Side-chain replacements in a nanobody directed at the SET domain of SETD7

The target was the SET domain of the histone-lysine N-methyltransferase SETD7 from Halocynthia roretzi: ELVYAAPSKIPNAGEGLYAKCDVDQDTVMAFYNGVRLKQDEVENRDWSQNSNTISLTDDIAIDVPEEYVSTDNYCASLGHKVNHSFDPNCRYDIYQHPRFGFIKCVRTIRGVSEGDELTVHYT

The starting binder was a nanobody (VHH): QLQLVESGGGLVQAGGSMRLSCAASGTIGDYLMGWHRQAPGKQRELVAKIDRGNTYYDDSVKGRFTISRDNTKNTVYLQMNSLKVEDTAVYYCAAYSIRELPFEYWGQGTQVTVSS

The predicted pose of the binder on its target:
Amino acid sequence: ELVYAAPSKIPNAGEGLYAKCDVDQDTVMAFYNGVRLKQDEVENRDWSQNSNTISLTDDIAIDVPEEYVSTDNYCASLGHKVNHSFDPNCRYDIYQHPRFGFIKCVRTIRGVSEGDELTVHYT
Amino acid sequence: QLQLVESGGGLVQAGGSMRLSCAASGTIGDYLMGWHRQAPGKQRELVAKIDRGNTYYDDSVKGRFTISRDNTKNTVYLQMNSLKVEDTAVYYCAAYSIRELPFEYWGQGTQVTVSS
Repeated sequence: ELVYAAPSKIPNAGEGLYAKCDVDQDTVMAFYNGVRLKQDEVENRDWSQNSNTISLTDDIAIDVPEEYVSTDNYCASLGHKVNHSFDPNCRYDIYQHPRFGFIKCVRTIRGVSEGDELTVHYT
Repeated sequence: QLQLVESGGGLVQAGGSMRLSCAASGTIGDYLMGWHRQAPGKQRELVAKIDRGNTYYDDSVKGRFTISRDNTKNTVYLQMNSLKVEDTAVYYCAAYSIRELPFEYWGQGTQVTVSS
């Protein structure tokens, strides 16, 4: 409800995620959920499969299967649409979802204005 | 798994130029990429990093070296100008995992030797 997907302002980044309205610092903007995989599986598989995979714990990663990456297909979470910046306005954070349990989210680290592209530092 | 293969190293006279290439076995467009080097008897040190288009350089190479990428070829480059004998090292390409994943991948290295 607080975000929309659209072409990224970052060159060659495909889609990005944008704020629909002004929001304050520490606002959860999007969920990052998907299929749980073991970190060893992620390490050992083809690197190209990891573009939308996020670490959850030392042992577990969350992956968005390729068929659900695009907004042209149904997607239960949008966190994977957030692009990298060295000067980000958001961070990844642990979120205890009442239905899904522990997942990741995208949370603002400062105030964000309507129409701003949301970004995180990936490392 | 991701495989990285460096090429373009060799012997060059001081003051000269050389371009290194790093070919990746898979897509690199979303990833942080970098070059490191290791001179004889020294530890591996960072030379340069690049995200989608922003760069970072070690002070020892700033102004002389340029990192760039061509995502359609899954290739990262290091253009090295005004080479010094001190630049002699094995140069390694690195790919860093994103989204807090803990994995890094490294090439086997290419030797650059700068003669006076």

Residues were numbered sequentially along each chain, not by an antibody scheme. In the starting model, the binder's CDR2 loop lay against target loops bearing Ile10, His84 and Phe86. CDR3 ran between target Tyr122 and the strand at Thr53–Ser55, then on to a helical surface spanning Gln39–Ser48, which CDR1 also met. All structures and binding outcomes were computed predictions, and none was measured experimentally.

1. The first design combined R52W, R99Y and Y105R. Binder Arg52 had touched target Ile10 and Ala13, Arg99 had hydrogen-bonded to target Tyr32, Tyr92 and several backbone groups, and Tyr105 had met target Glu43 and Trp47. In the presence of these replacements, predicted binding appeared greatly diminished relative to the start. No reliable complex emerged, and no single replacement could be blamed.

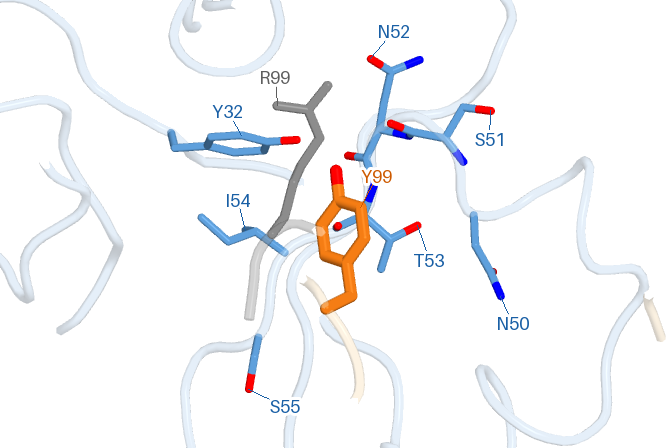
R99Y overlaid on the parent pose, with the old side chain gray, the new one orange, and target residues, including Tyr32 and Thr53, blue. In every panel, a dashed line is a polar contact in that particular model; the description keeps to bonds found in a majority of the models.

2. D51S replaced an aspartate that hydrogen-bonded to target His84 and lay against Phe86. The change sharply decreased the binder's predicted affinity. The model could not place this variant with confidence; serine may have been too short to engage those rings.

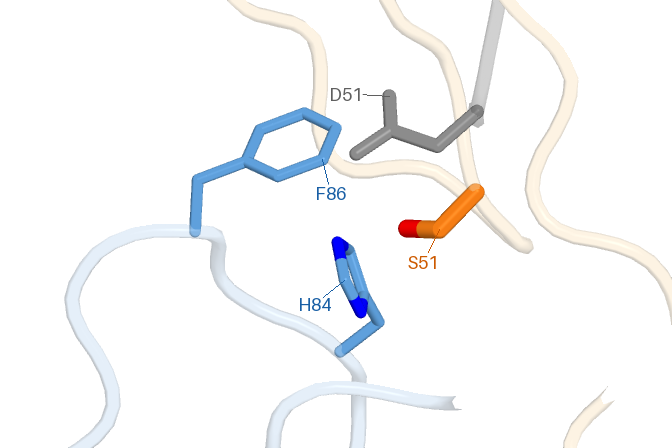
D51S beside target His84 and Phe86.

3. Here D30S, I98V and E100R were examined. Binder Asp30 had no persistent contact, Ile98 touched target Tyr122, and Glu100 formed a salt bridge with target Lys104. Modelled binding was much diminished, leaving no dependable pose. Repulsion between the new arginine and that lysine was one possible cause, although it was not isolated.

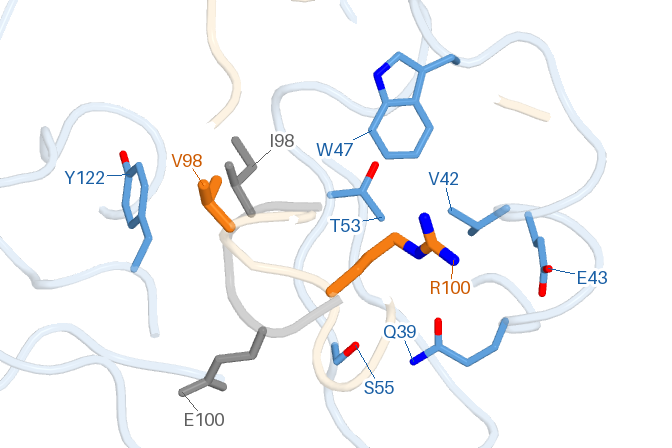
E100R and I98V with target residues including Thr53, Ser55 and Tyr122.

4. D51H exchanged the aspartate beside target His84 and Phe86 for histidine. It pushed predicted binding upward, and this design replaced the start as the parent sequence. His51 packed against target His84 and Tyr122, while binder Gly53 and Asn54 gained hydrogen bonds to the backbones of target Pro11 and His84, respectively. A better-seated CDR2 probably outweighed the loss of the aspartate's hydrogen bond and of contacts at target Arg45 and Trp47.

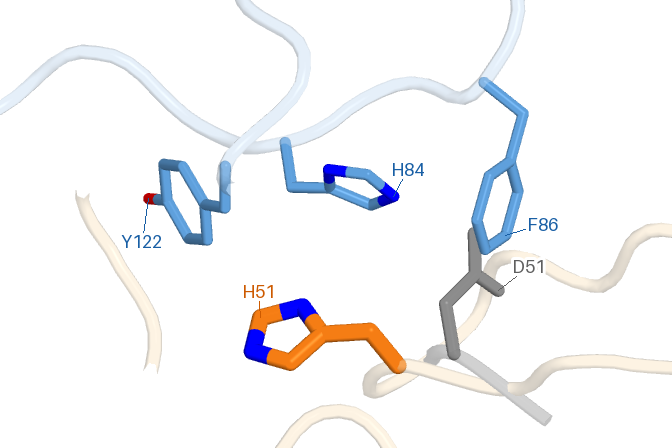
D51H among target His84, Phe86 and Tyr122.

5. P102Y replaced a CDR3 proline resting on target Gln39. The prediction was a looser binder than the parent sequence. Tyr102 found no lasting partner, and binder Leu32 lost contact with target His84, although a few contacts formed elsewhere. Proline's rigidity may have helped shape the loop.

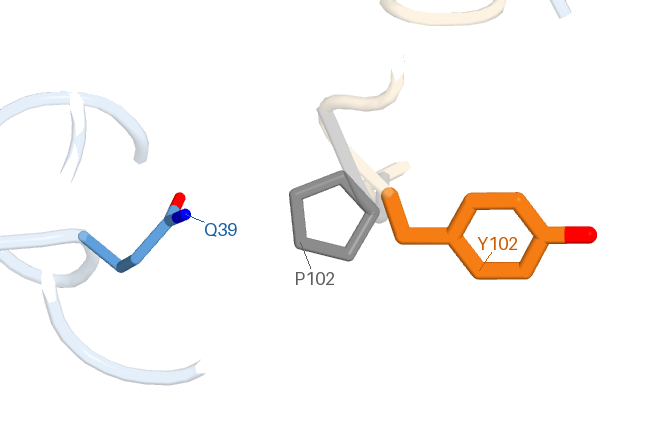
P102Y beside target Gln39.

6. N54Y altered a CDR2 asparagine that touched target Phe86 and hydrogen-bonded to the His84 backbone. With tyrosine swapped in, the binder ended up weaker in the model. The ring reached target Ile10, His84, Ser85 and Phe86, but the asparagine's hydrogen bond disappeared, as did that between binder Gly53 and target Pro11. Its bulk may have displaced the loop.

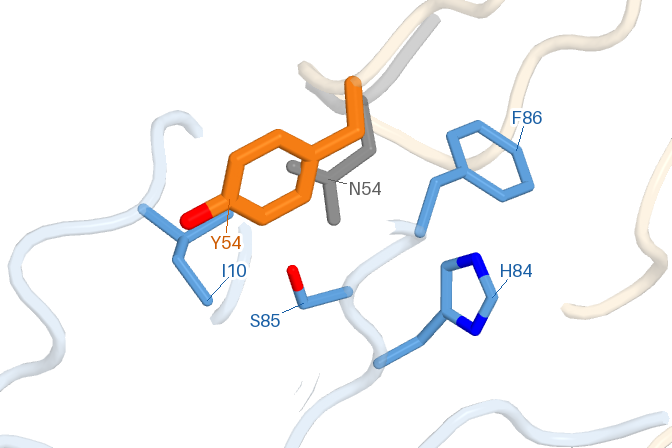
N54Y with target Ile10, His84, Ser85 and Phe86.

7. Y56R, Y96F and R99K were made together. Binder Tyr56 had rested on target Phe86, Tyr96 had grazed target Thr123, and Arg99 had held its hydrogen-bond network. In their presence, computed binding appeared severely diminished, with no credible placement. Lysine keeps arginine's charge but cannot reproduce its spread of hydrogen-bond donors, a plausible explanation that the accompanying replacements left unproven.

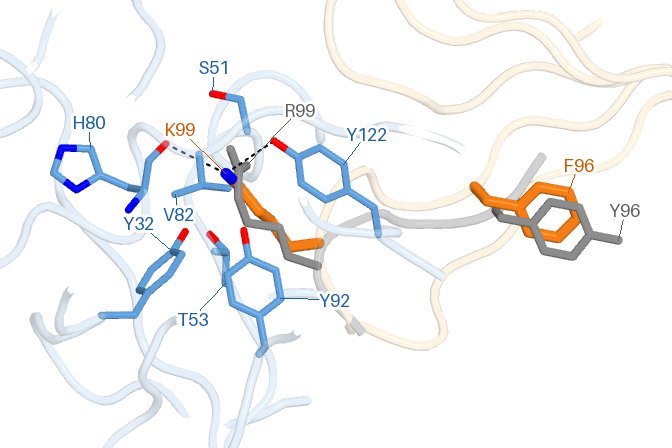
R99K and Y96F with target residues including Tyr32, Tyr92 and Tyr122.

8. R99S alone shortened the CDR3 arginine that bonded to target Tyr32, Tyr92 and Tyr122 and to the backbones of Ser51 and His80. This change greatly decreased the binder's expected affinity. No trustworthy pose remained, suggesting that the long side chain and its guanidinium group anchored the loop.

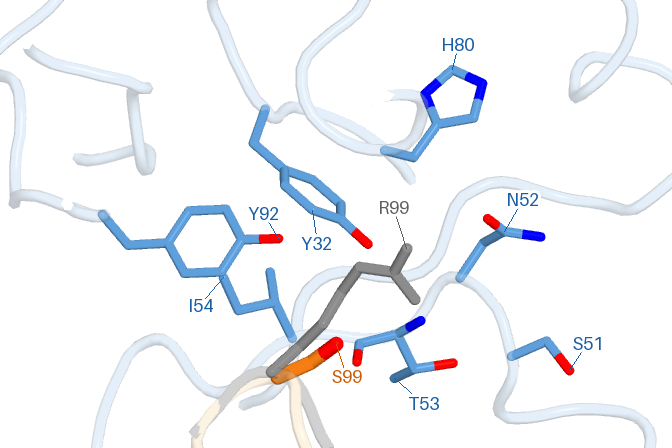
R99S with target residues including Tyr32, Ser51, His80 and Tyr92.

9. Next, Y105Q was examined, at a CDR3 position that only brushed target Glu43. Predicted binding was essentially unaffected, and the parent sequence was retained. Gln105 met target Trp47 and binder Arg52 bonded to the target Ala13 backbone, while binder Phe103 lost contact with target Gln39. These shifts may have cancelled out.

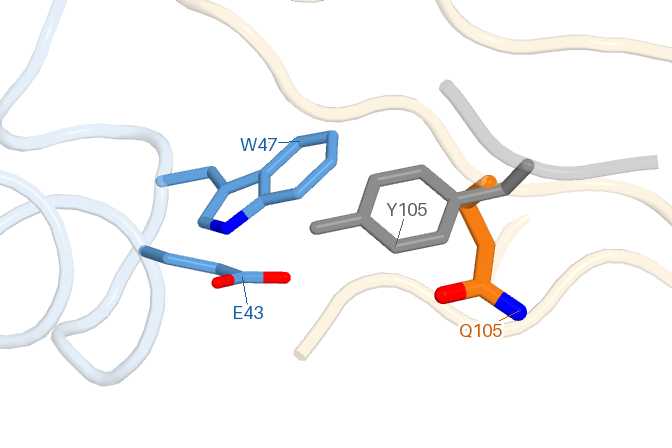
Y105Q near target Glu43 and Trp47.

10. R52G removed a CDR2 side chain lying against target Ala13. It drove predicted binding steeply downward, and the complex could not be modelled reliably. That modest contact hardly explained the loss; glycine may also have made the loop too flexible.

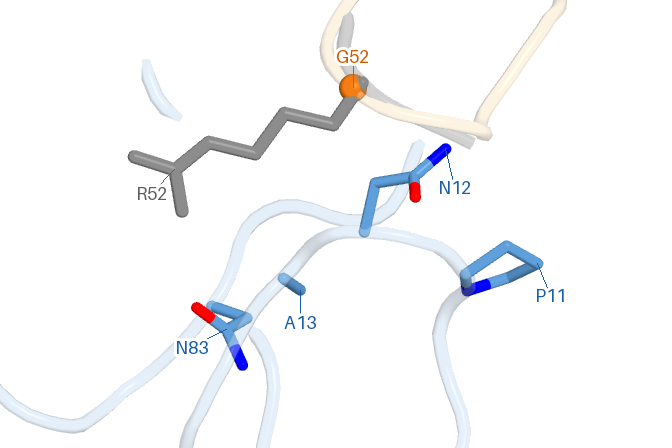
R52G overlaid on the parent pose, with target Pro11, Asn12, Ala13 and Asn83.

11. N54L replaced the asparagine adjoining target His84 and Phe86. The result was predicted to be a tighter binder and became the parent sequence. Leu54 gave up the hydrogen bond but packed against target Ile10, Ser85 and Phe86. Unlike tyrosine, it apparently fitted this largely hydrophobic patch without disturbing binder Gly53.

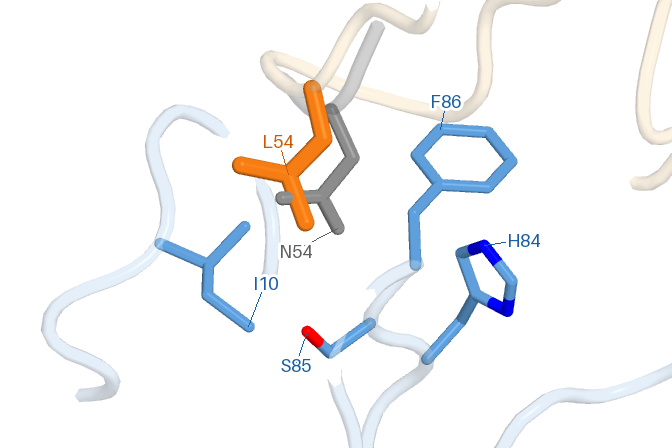
N54L with target Ile10, His84, Ser85 and Phe86.

12. K49Q, E100H and Y105R were combined. Binder Lys49 had touched target Phe86, Glu100 had paired with target Lys104, and Tyr105 had skimmed target Glu43. With all three swapped in, the binder ended up stronger in prediction and became the parent sequence. Gln49 stayed on target Phe86, and Arg105 reached target Trp47. His100 lost the salt bridge but packed against target Tyr92, Tyr122 and Thr123 and bonded to the His121 backbone. The added packing may have helped, though this design could not apportion credit.

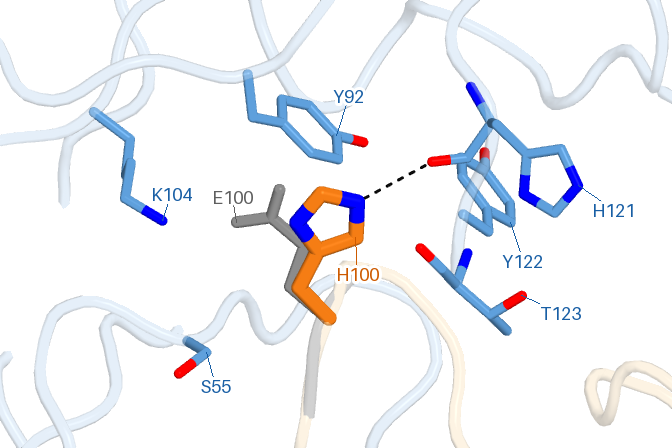
E100H with target residues including Tyr92, Lys104, His121 and Tyr122.

13. L54K and Y56S altered two binder residues covering target Phe86, and P102S removed the proline on target Gln39. In their presence, modelled binding appeared far weaker, and no convincing arrangement was found. Polar side chains probably suited the Phe86 patch poorly, but losing the proline could also have contributed.

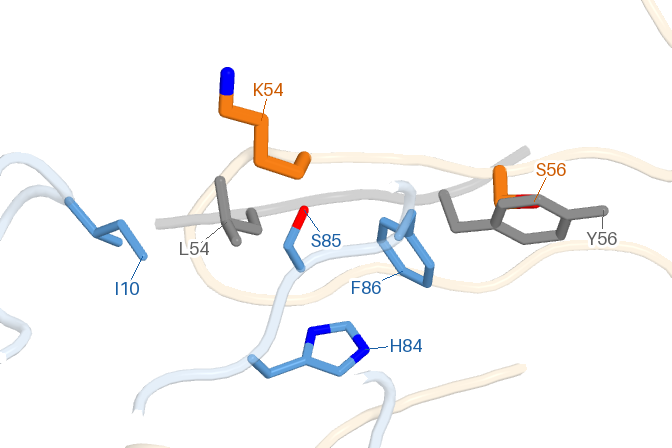
L54K and Y56S with target Ile10, His84, Ser85 and Phe86.

14. Q49K restored lysine in place of the CDR2 glutamine on target Phe86. The change decreased the binder's predicted affinity, indicating that glutamine had contributed to design 12. Lys49 touched the same ring, so contacts did not explain the difference; a neutral group may have been less costly to shield from water.

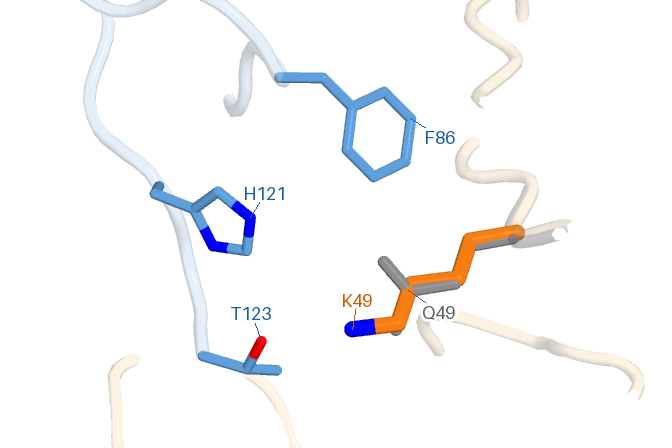
Q49K near target Phe86, His121 and Thr123.

15. Here D30Y was examined, replacing a CDR1 aspartate that by now hydrogen-bonded to target Ser51. Computed binding was little affected, and the parent sequence stood. Tyr30 lay against target Ser48 and Ser51, apparently trading the hydrogen bond for packing of similar worth.

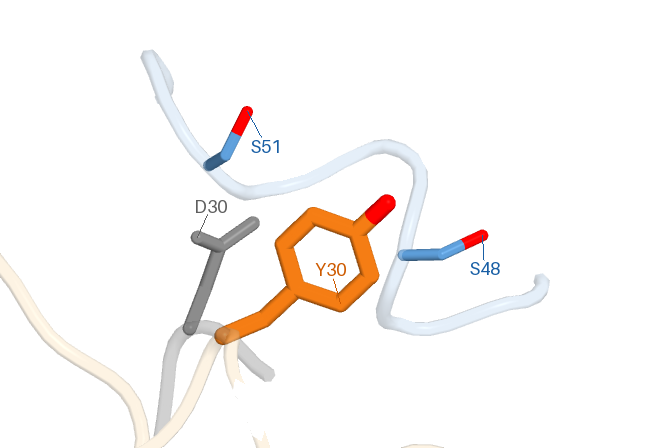
D30Y beside target Ser48 and Ser51.

16. D30Q, R99S and L101P changed, respectively, the aspartate on target Ser51, the arginine among the target tyrosines, and a leucine touching target Val42, Asn50, Thr53 and Ser55. Together they pushed predicted binding far downward, with no secure pose. R99S had done as much alone in design 8, so the other two could not be judged.

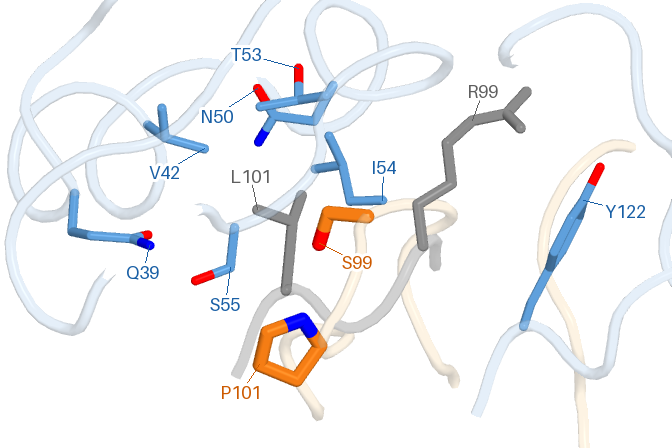
R99S and L101P with target residues including Val42, Thr53, Ser55 and Tyr122.

17. F103Y added a hydroxyl to the CDR3 ring lying on target Gln39, Val42, Glu43 and Trp47. The binder was predicted to be neither appreciably tighter nor looser, and the replacement was not kept. Tyr103 retained the packing and hydrogen-bonded to target Gln39, but binder Leu101 and Pro102 lost contact with target Asn50 and Gln39, respectively, perhaps offsetting the gain.

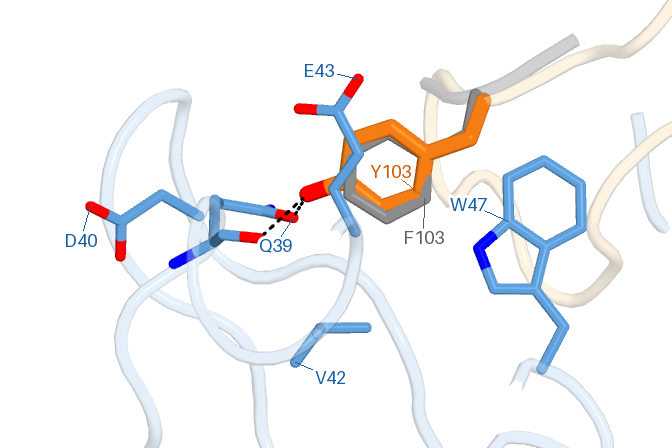
F103Y with target Gln39, Asp40, Val42, Glu43 and Trp47.

The best overall was design 12, carrying K49Q, D51H, N54L, E100H and Y105R. It was predicted to bind far better than the start, with moderate confidence in its interface. Its sequence was: QLQLVESGGGLVQAGGSMRLSCAASGTIGDYLMGWHRQAPGKQRELVAQIHRGLTYYDDSVKGRFTISRDNTKNTVYLQMNSLKVEDTAVYYCAAYSIRHLPFERWGQGTQVTVSS

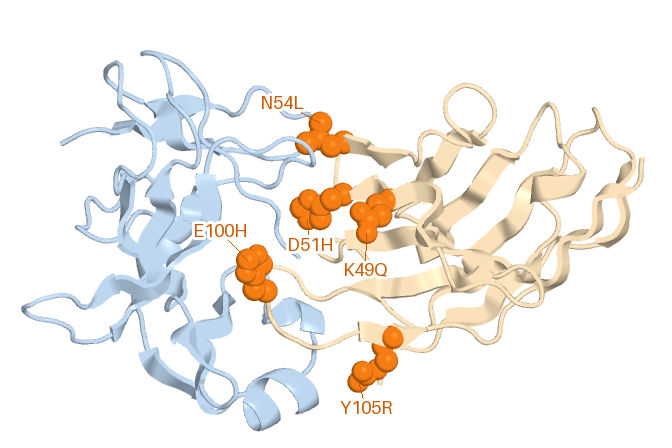
The final complex, with the target pale blue, the binder pale orange, and side chains differing from the start as orange spheres.

In CDR3, the predictions favored an arginine at binder position 99, hydrogen-bonded among target Tyr32, Tyr92 and Tyr122, with proline at 102 and either phenylalanine or tyrosine at 103. His100 and Arg105 were supported only as part of a combination, and positions 30 and 105 tolerated the single replacements tried. In CDR2, facing the target loops around Ile10, His84 and Phe86, the predictions favored neutral glutamine at 49, a histidine ring at 51, arginine at 52 and a medium-sized hydrophobic leucine at 54. They disfavored shortening Arg99, placing lysine at 49, serine at 51 or glycine at 52, and introducing a bulky tyrosine at 54 or 102.